# Substitutions in a minibinder against a restriction endonuclease S subunit

The surface this binder covers is a long, mostly helical stretch of a restriction endonuclease S subunit from Bacillota, along with some neighboring loops. Hydrophobic side chains run down it, interspersed with charged ones, and the 93-residue minibinder lays two helices against it.

Target sequence: MKMVRGGANDKVYQVEWKTLGEVCDVRDGTHDSPNKKAFGKYLITSKNVKNGSINFDSAYFISESDFDNINKRSKVDIDDLLFTMIGTVGEIAHITEEPDFAIKNVGLIKTQSRILARYLLHYLQSTYAKDYISSNSSKGSQVFLGLGKLRNFPIPYVEPKIQSRIVQVLDNFDTVCNDLNIGLPKEIELRQKQYEYFREKLLTFVAEGEYTESRVE

Starting binder: EDDDDDEDDDEEDKEWKEFMKGFEKLKDNILKLKKQIKKIEDDDDDDEDKEEKKKRIEALWKKILDALRKMLEYAIPFFIRMFLRHKPKKYKQ

Predicted structure:
């Protein structure tokens, strides 16, 4: 983001709005319903991705053959993000340990970078991201965001050094705000609003830089 | 090795480290305040009126909210200055 001085284009750094598909390889899991087994490899769906983590308790097993076949196109690796596409759209899990599961009807954002994964995780939880999800999800008995819409997700891209600095600050804020489960409901709400305000303010620096440059031209 | 602009990069990295040191100190203050609240809540000594205990906890939460505001007010000007220093230096590089 750059500071604007009334009509002067004093650009501090280049901000480029890219689609998520331009930033990362974006896939989804199988659309098939493999045979359920009594044991084998886990198959993870949107119902298993909640609160930034994966709940294996309700996941069912598939054969090793189905697992291998599914993973030809949607193998999950460390620093991938899982993104829920059906039901409660927009739940995100960052894969930080070696995964041993396949995915079905879950978005797979292959970041190949711990810093990029954290940066996207914070951005995709922002008001900008929530507005995109709301505007681009299908209506019906279940909310659905398709793979094409996920790939077209607008991302305020900045260089990795700046990503790292934003991530360091936001991770620290997240730590203090999410560890505050004690206290009166009013104080908890105010702390969350302060964190959300800061996240939006920080990410707005990127948006103002690009918006201001376009306006001067 | 650093590029021809490494003097500017070294100063920027030093300012970042100093910023993060101050930022993390503010975070640590919040964590200390949270520990104080936990100690008050875990204290089963009934010498203190429940309403006075509630007031003490609320005062500490107000301090936490003020500290969060200070973290925000500390970080935003730094990022504005950092972005200004990252303006294109095509003519220097």
């Amino acid at each position: 983001m750059k500071m604007v001085r009334g009509g002067a284009n004093d650009k501090v750094y280049q901000v480029e709005w890219k689609t998520l598909g331009e930033v990362c390889d974006v896939r989804d899991g199988t659309h098939d319903s493999p045979n359920k087994k009594a044991f084998g490899k886990y198959l993870i769906t949107s119902k298993n991705v909640k609160n930034g983590s994966i709940n294996f308790d309700s996941a069912y097993f598939i054969s090793e053959s189905d697992f291998d076949n599914i993973n030809k196109r949607s193998k999950v690796d460390i620093d991938d993000l899982l993104f829920t596409m059906i039901g409660t759209v927009g739940e995100i899990a960052h894969i930080t340990e070696e995964p041993d599961f396949a995915i079905k009807n879950v978005g797979l954002i292959k970041t190949q970078s711990r810093i990029l994964a954290r940066y996207l995780l914070h951005y995709l939880q922002s008001t900008y991201a929530k507005d995109y999800i709301s505007s681009n999800s299908s209506k019906g008995s279940q909310v659905f965001l398709g793979l094409g819409k996920l790939r077209n997700f607008p991302i305020p891209y900045v260089e990795p050094k700046i990503q790292s600095r934003i991530v360091q600050v936001l991770d620290n804020f997240d730590t203090v705000c999410n560890d505050l489960n004690i206290g009166l409901p009013k104080e908890i709400e105010l702390r969350q609003k302060q964190y959300e305000y800061f996240r939006e303010k920080l990410l707005t620096f990127v948006a103002e830089g690009e918006y201001t440059e376009s306006r001067v031209e | 090795e650093d590029d021809d602009d490494d003097e500017d990069d070294d100063e920027e990295d030093k300012e970042w480290k100093e910023f993060m040191k101050g930022f993390e100190k503010l975070k640590d203050n919040i964590l200390k305040l949270k520990k104080q609240i936990k100690k008050i809540e875990d204290d089963d000594d009934d010498d203190e009126d429940k309403e006075e205990k509630k007031k003490r906890i609320e005062a500490l939460w107000k301090k936490i909210l003020d500290a969060l505001r200070k973290m925000l007010e500390y970080a935003i000007p730094f990022f504005i200055r950092m972005f200004l220093r990252h303006k294109p230096k095509k003519y220097k590089q």

The structures and every effect on binding are computational predictions, not measurements. Each candidate was made from, and compared with, the best design so far, called the template. All substitutions are in the binder, and residues numbered above 93 always belong to the target.

1. For binding to the target, R69N/F83V was predicted to be harmful. Both sites lie in helix 2. N69 made a hydrogen bond to Q194, which the arginine had only grazed. The smaller V83 still touched the target's Y13 and F205 but no longer reached I162, a loss that may have outweighed the new bond.

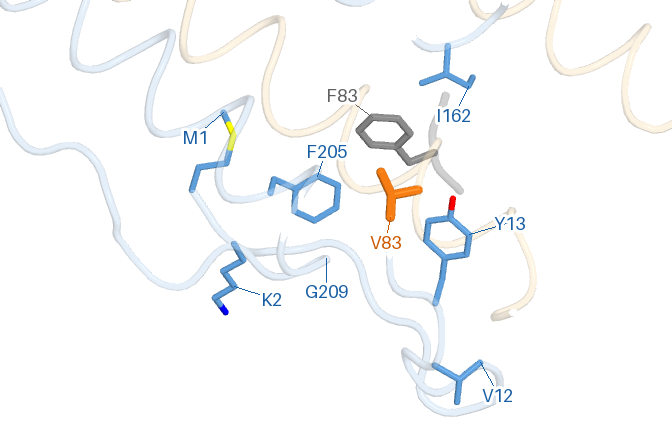
F83V near the target's Y13, I162 and F205, with the old side chain gray, the new one orange and target residues blue. Each close-up shows one of several predicted models, with close polar atoms joined by dashes; the description keeps to bonds found in a majority of the models.

2. According to the structural model, W61N/I80V increased binding. In helix 2, W61 had rested against L180, I182, G183 and R191. The asparagine instead hydrogen-bonded to E187 and R191, suggesting that a small polar group suits this charged spot. V80 kept the isoleucine's contact with F205. Neither substitution was tested alone, and both entered the template.

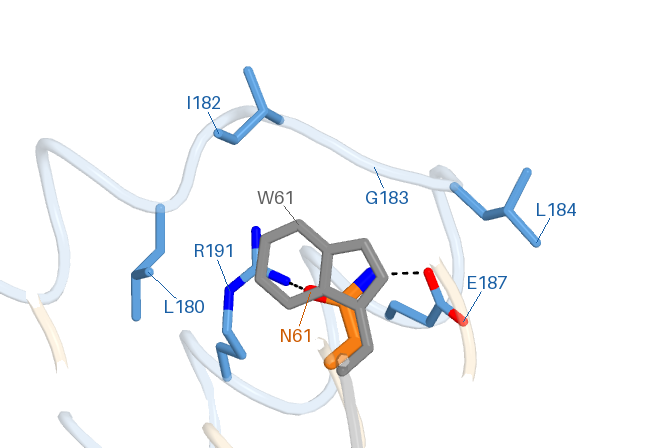
W61N with the target's L180, I182, E187 and R191.

3. Carrying L65T/F83Y, the modelled complex appeared as stable as the template. In helix 2, T65 gave up packing against R191 and Q194 but hydrogen-bonded to E187. Y83 kept I162, traded F205 and V206 for the target's Y13, and hydrogen-bonded to R165. New polar bonds may have offset the lost packing. The template was unchanged.

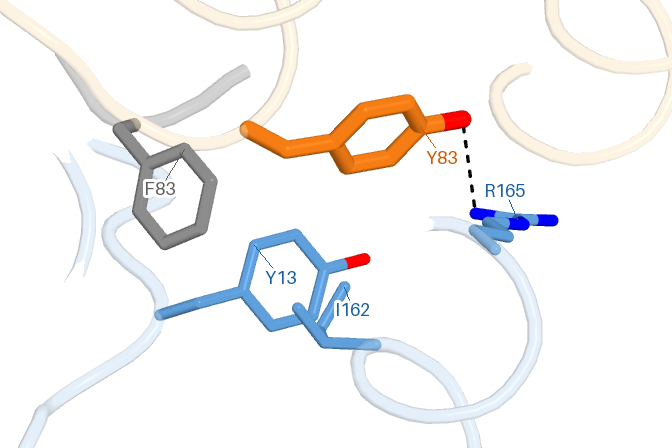
F83Y with the target's Y13, I162 and R165, the old binder laid onto the new pose.

4. F83M/R85D was predicted to harm binding. M83 retained F205 and V206 but, like the earlier valine, lost I162. In the following loop, R85 had just brushed the target's K11, and D85 made no lasting contact. An aromatic ring at 83 may be what reaches I162, though each replacement came with a second substitution.

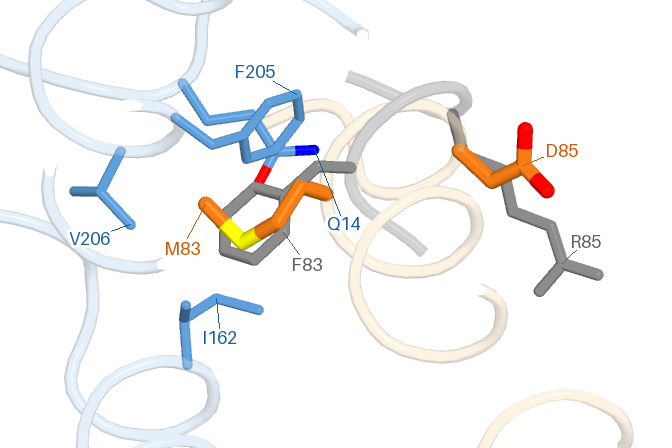
F83M/R85D with the target's I162, F205 and V206, the old binder laid onto the new pose.

5. In the model, K17E left binding essentially unaffected. Neither side chain at this helix 1 position held a contact with the target, which probably explains why reversing the charge mattered so little. The binder shifted and shed some helix 2 packing without evident cost. The substitution was not kept.

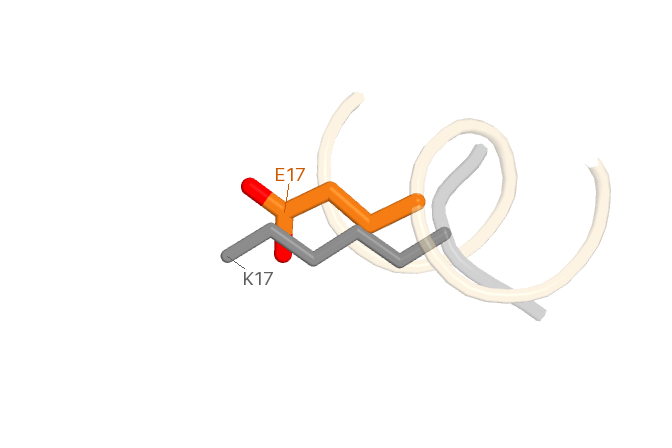
K17E, with no target residue close enough to be drawn.

6. With K34L, the predicted complex appeared more stable than the template. Lysine and leucine both packed against L180 and I182 from helix 1, but leucine does so without bringing a charge to that hydrophobic patch, a plausible reason for the gain. The binder also shifted, bringing its I57 onto L184. K34L was carried forward.

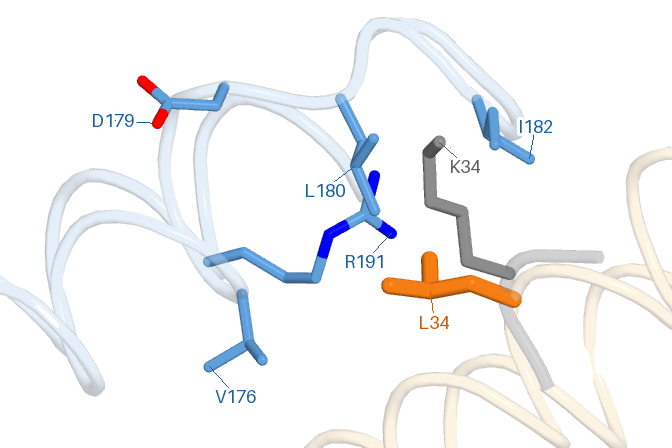
K34L with the target's V176, L180 and I182.

7. For binding, E12Q/N61M was predicted to be severely harmful. In helix 1, the neutral Q12 kept a hydrogen bond to the target's Y13 but lost the glutamate's salt bridges to K161 and R165. M61 abandoned the hydrogen bond to R191 and packed against I182, P185 and I188. Polar anchors disappeared at both ends of the interface, and either loss could be responsible.

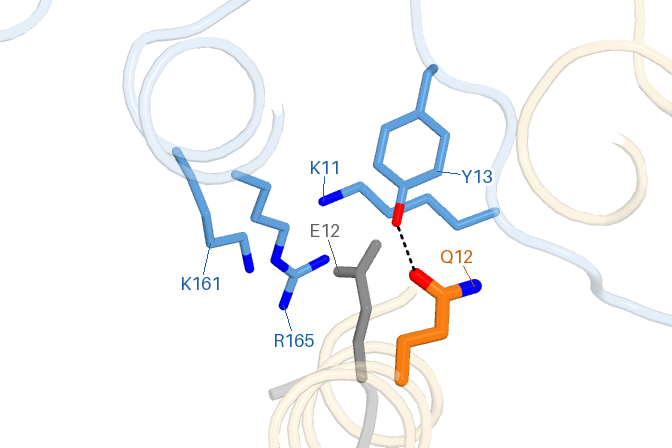
E12Q with the target's Y13, K161 and R165.

8. According to the model, E24D/M71V made little difference to binding. E24, in helix 1, had scarcely reached N172, so shortening it sacrificed little. In helix 2, valine covered F173 as methionine had, suggesting that a smaller hydrophobic side chain suffices there. The template stayed as it was.

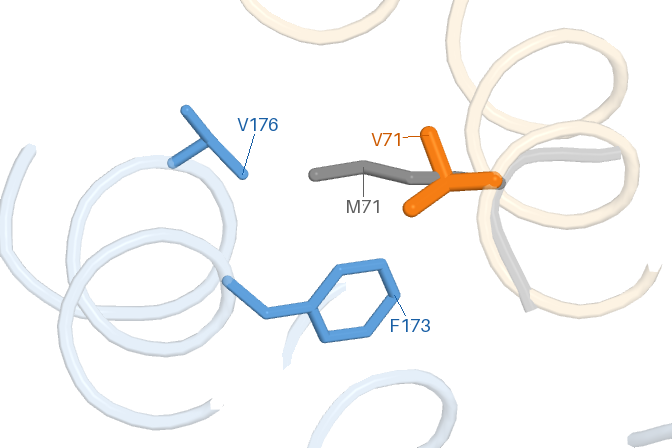
M71V with the target's F173 and V176.

9. Carrying L31G, the modelled complex appeared far less stable than the template. L31 had packed against V176 from helix 1, and glycine left nothing to fill that space. The binder's K54 and I57 also came off L184. Glycine tends to destabilize helices, so the damage may reflect a weaker helix as well as lost packing.

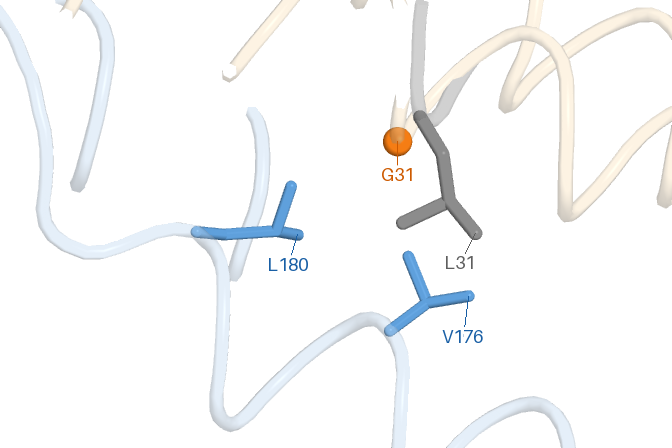
L31G with the target's V176 and L180.

10. F23M/I37M was predicted to be very damaging to binding. Both lie in helix 1. F23 had covered V169 and N172, whereas M23 touched F173 instead. M37 kept the contact with I182, but the binder shifted and its K54 and E58 left L184. Losing the flat, rigid ring at 23 is a plausible cause, although this pair cannot establish it.

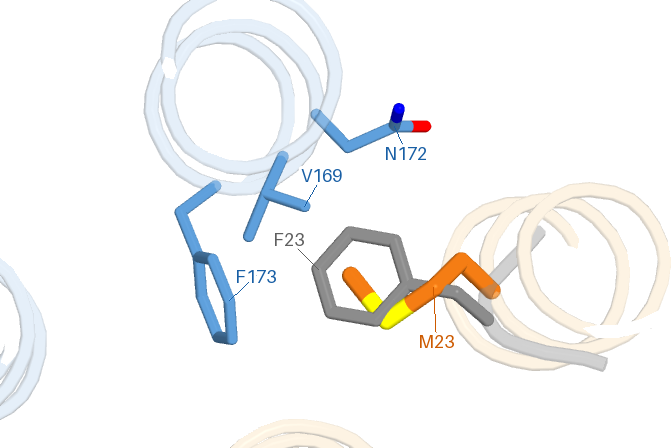
F23M with the target's V169, N172 and F173.

11. In the structural model, F19I/I76V decreased binding. F19 had reached V169 from helix 1, and isoleucine made no steady contact. In helix 2, the side chain at 76 moved from Y211 to F205. Packing against L180 and L184 was lost farther away. Both substitutions removed hydrophobic bulk, which may have loosened the fit.

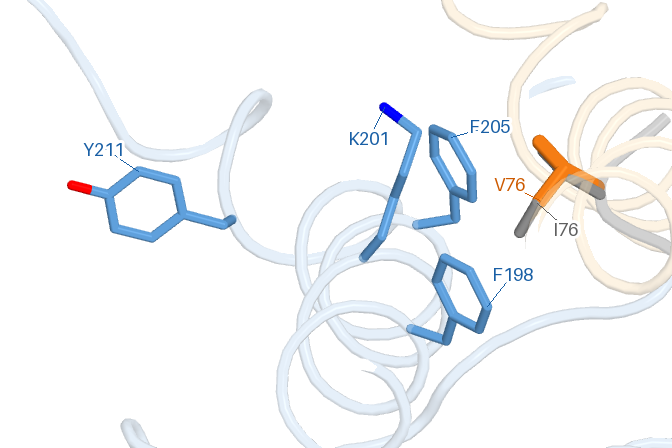
I76V with the target's F198, K201, F205 and Y211.

12. With E41Q/L72E, the predicted complex appeared more stable than the template. Q41, in helix 1, kept the hydrogen bond to the backbone of G183 and added packing there. In helix 2, E72 still lay against Y197 and F198, as leucine had, while forming a salt bridge with K201. Glutamate seems to suit this spot because its carbon stem can pack while its tip pairs with the lysine. The credit cannot be divided, and both were carried forward.

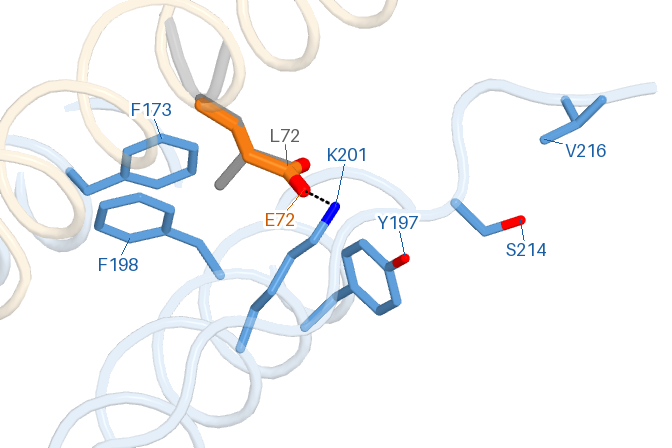
L72E with the target's Y197, F198 and K201.

13. For binding to the target, L34W/F79L was predicted to be detrimental. W34 added L180 to the leucine's contact with I182. In helix 2, L79 kept V169 and L202 but lost the phenylalanine's contacts with R165 and I166. The smaller residue may have underfilled this site, or the tryptophan may have displaced its neighbors, since the binder's I57 left L184.

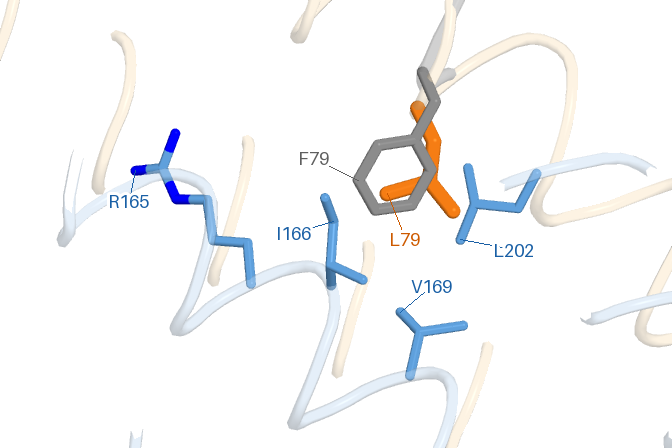
F79L with the target's R165, I166, V169 and L202.

14. According to the model, W16E/E58Y weakened binding. In helix 1, W16 had lain across R165 and Q168. E16 formed a salt bridge with R165, but the Q168 contact vanished, as did the bridge from the binder's D13 to R165. In helix 2, Y58 removed a like charge near E187 while hardly touching it. The apparent electrostatic gains may not have repaid the loss of the broad tryptophan ring.

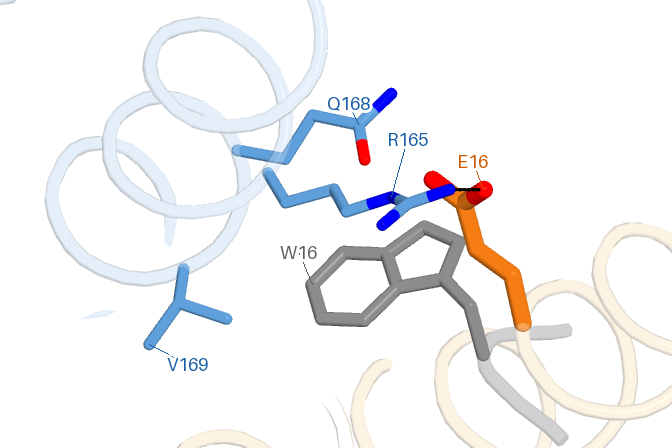
W16E with the target's R165, Q168 and V169.

15. Carrying E12D/R69K, the modelled complex appeared about as stable as the template. D12 kept the links to the target's Y13 and R165, and added a salt bridge to K161 and contacts with the target's N9 and K11. Neither residue at 69 held a contact. Retaining the negative charge may explain the tolerance, but the contacts do not explain why the additions brought no gain. Neither substitution was kept.

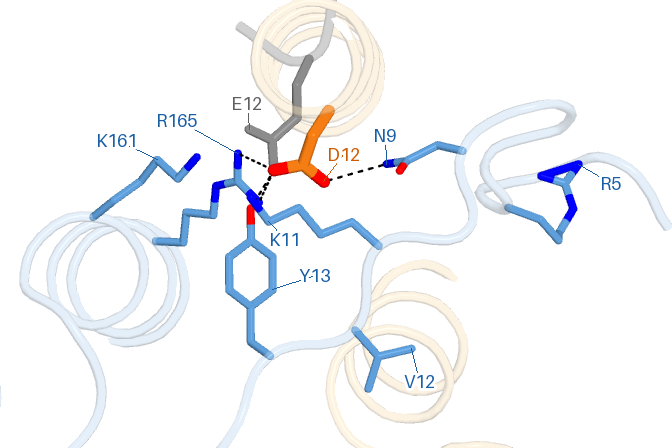
E12D with the target's N9, K11, Y13, K161 and R165.

The best design overall was candidate 12, carrying K34L/E41Q/W61N/L72E/I80V. It was predicted to bind far better than the starting design, with a confidently modelled interface.

Final binder: EDDDDDEDDDEEDKEWKEFMKGFEKLKDNILKLLKQIKKIQDDDDDDEDKEEKKKRIEALNKKILDALRKMEEYAIPFFVRMFLRHKPKKYKQ

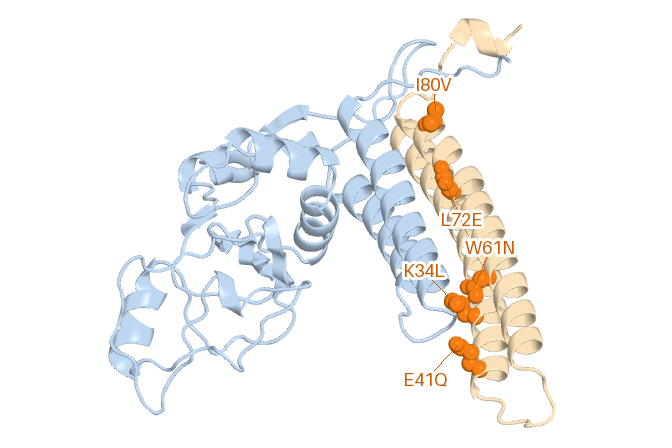
The whole final complex, with the target pale blue, the binder pale orange and side chains that differ from the start as orange spheres.

Against this target, the predictions favor a hydrophobic center with matched polar residues around it. The clearest evidence, from single substitutions, supports leucine at binder position 31 against V176 and leucine over lysine at 34 beside I182. Paired substitutions suggest keeping aromatic rings at 16 over R165 and Q168, at 19 and 23 over V169, at 79 between I166 and L202, and at 83 against I162.

Among polar residues, the predictions favor an acid at binder position 12 facing K161 and R165, asparagine at 61 by E187 and R191, and glutamate at 72 by K201, accompanied by glutamine at 41. Position 17 tolerated a charge reversal, and 24, 69 and 71 accepted conservative changes. They disfavor glycine at 31 and, less certainly, neutralizing 12, placing a large hydrophobic residue at 61, or giving up the aromatic rings, even in exchange for a salt bridge.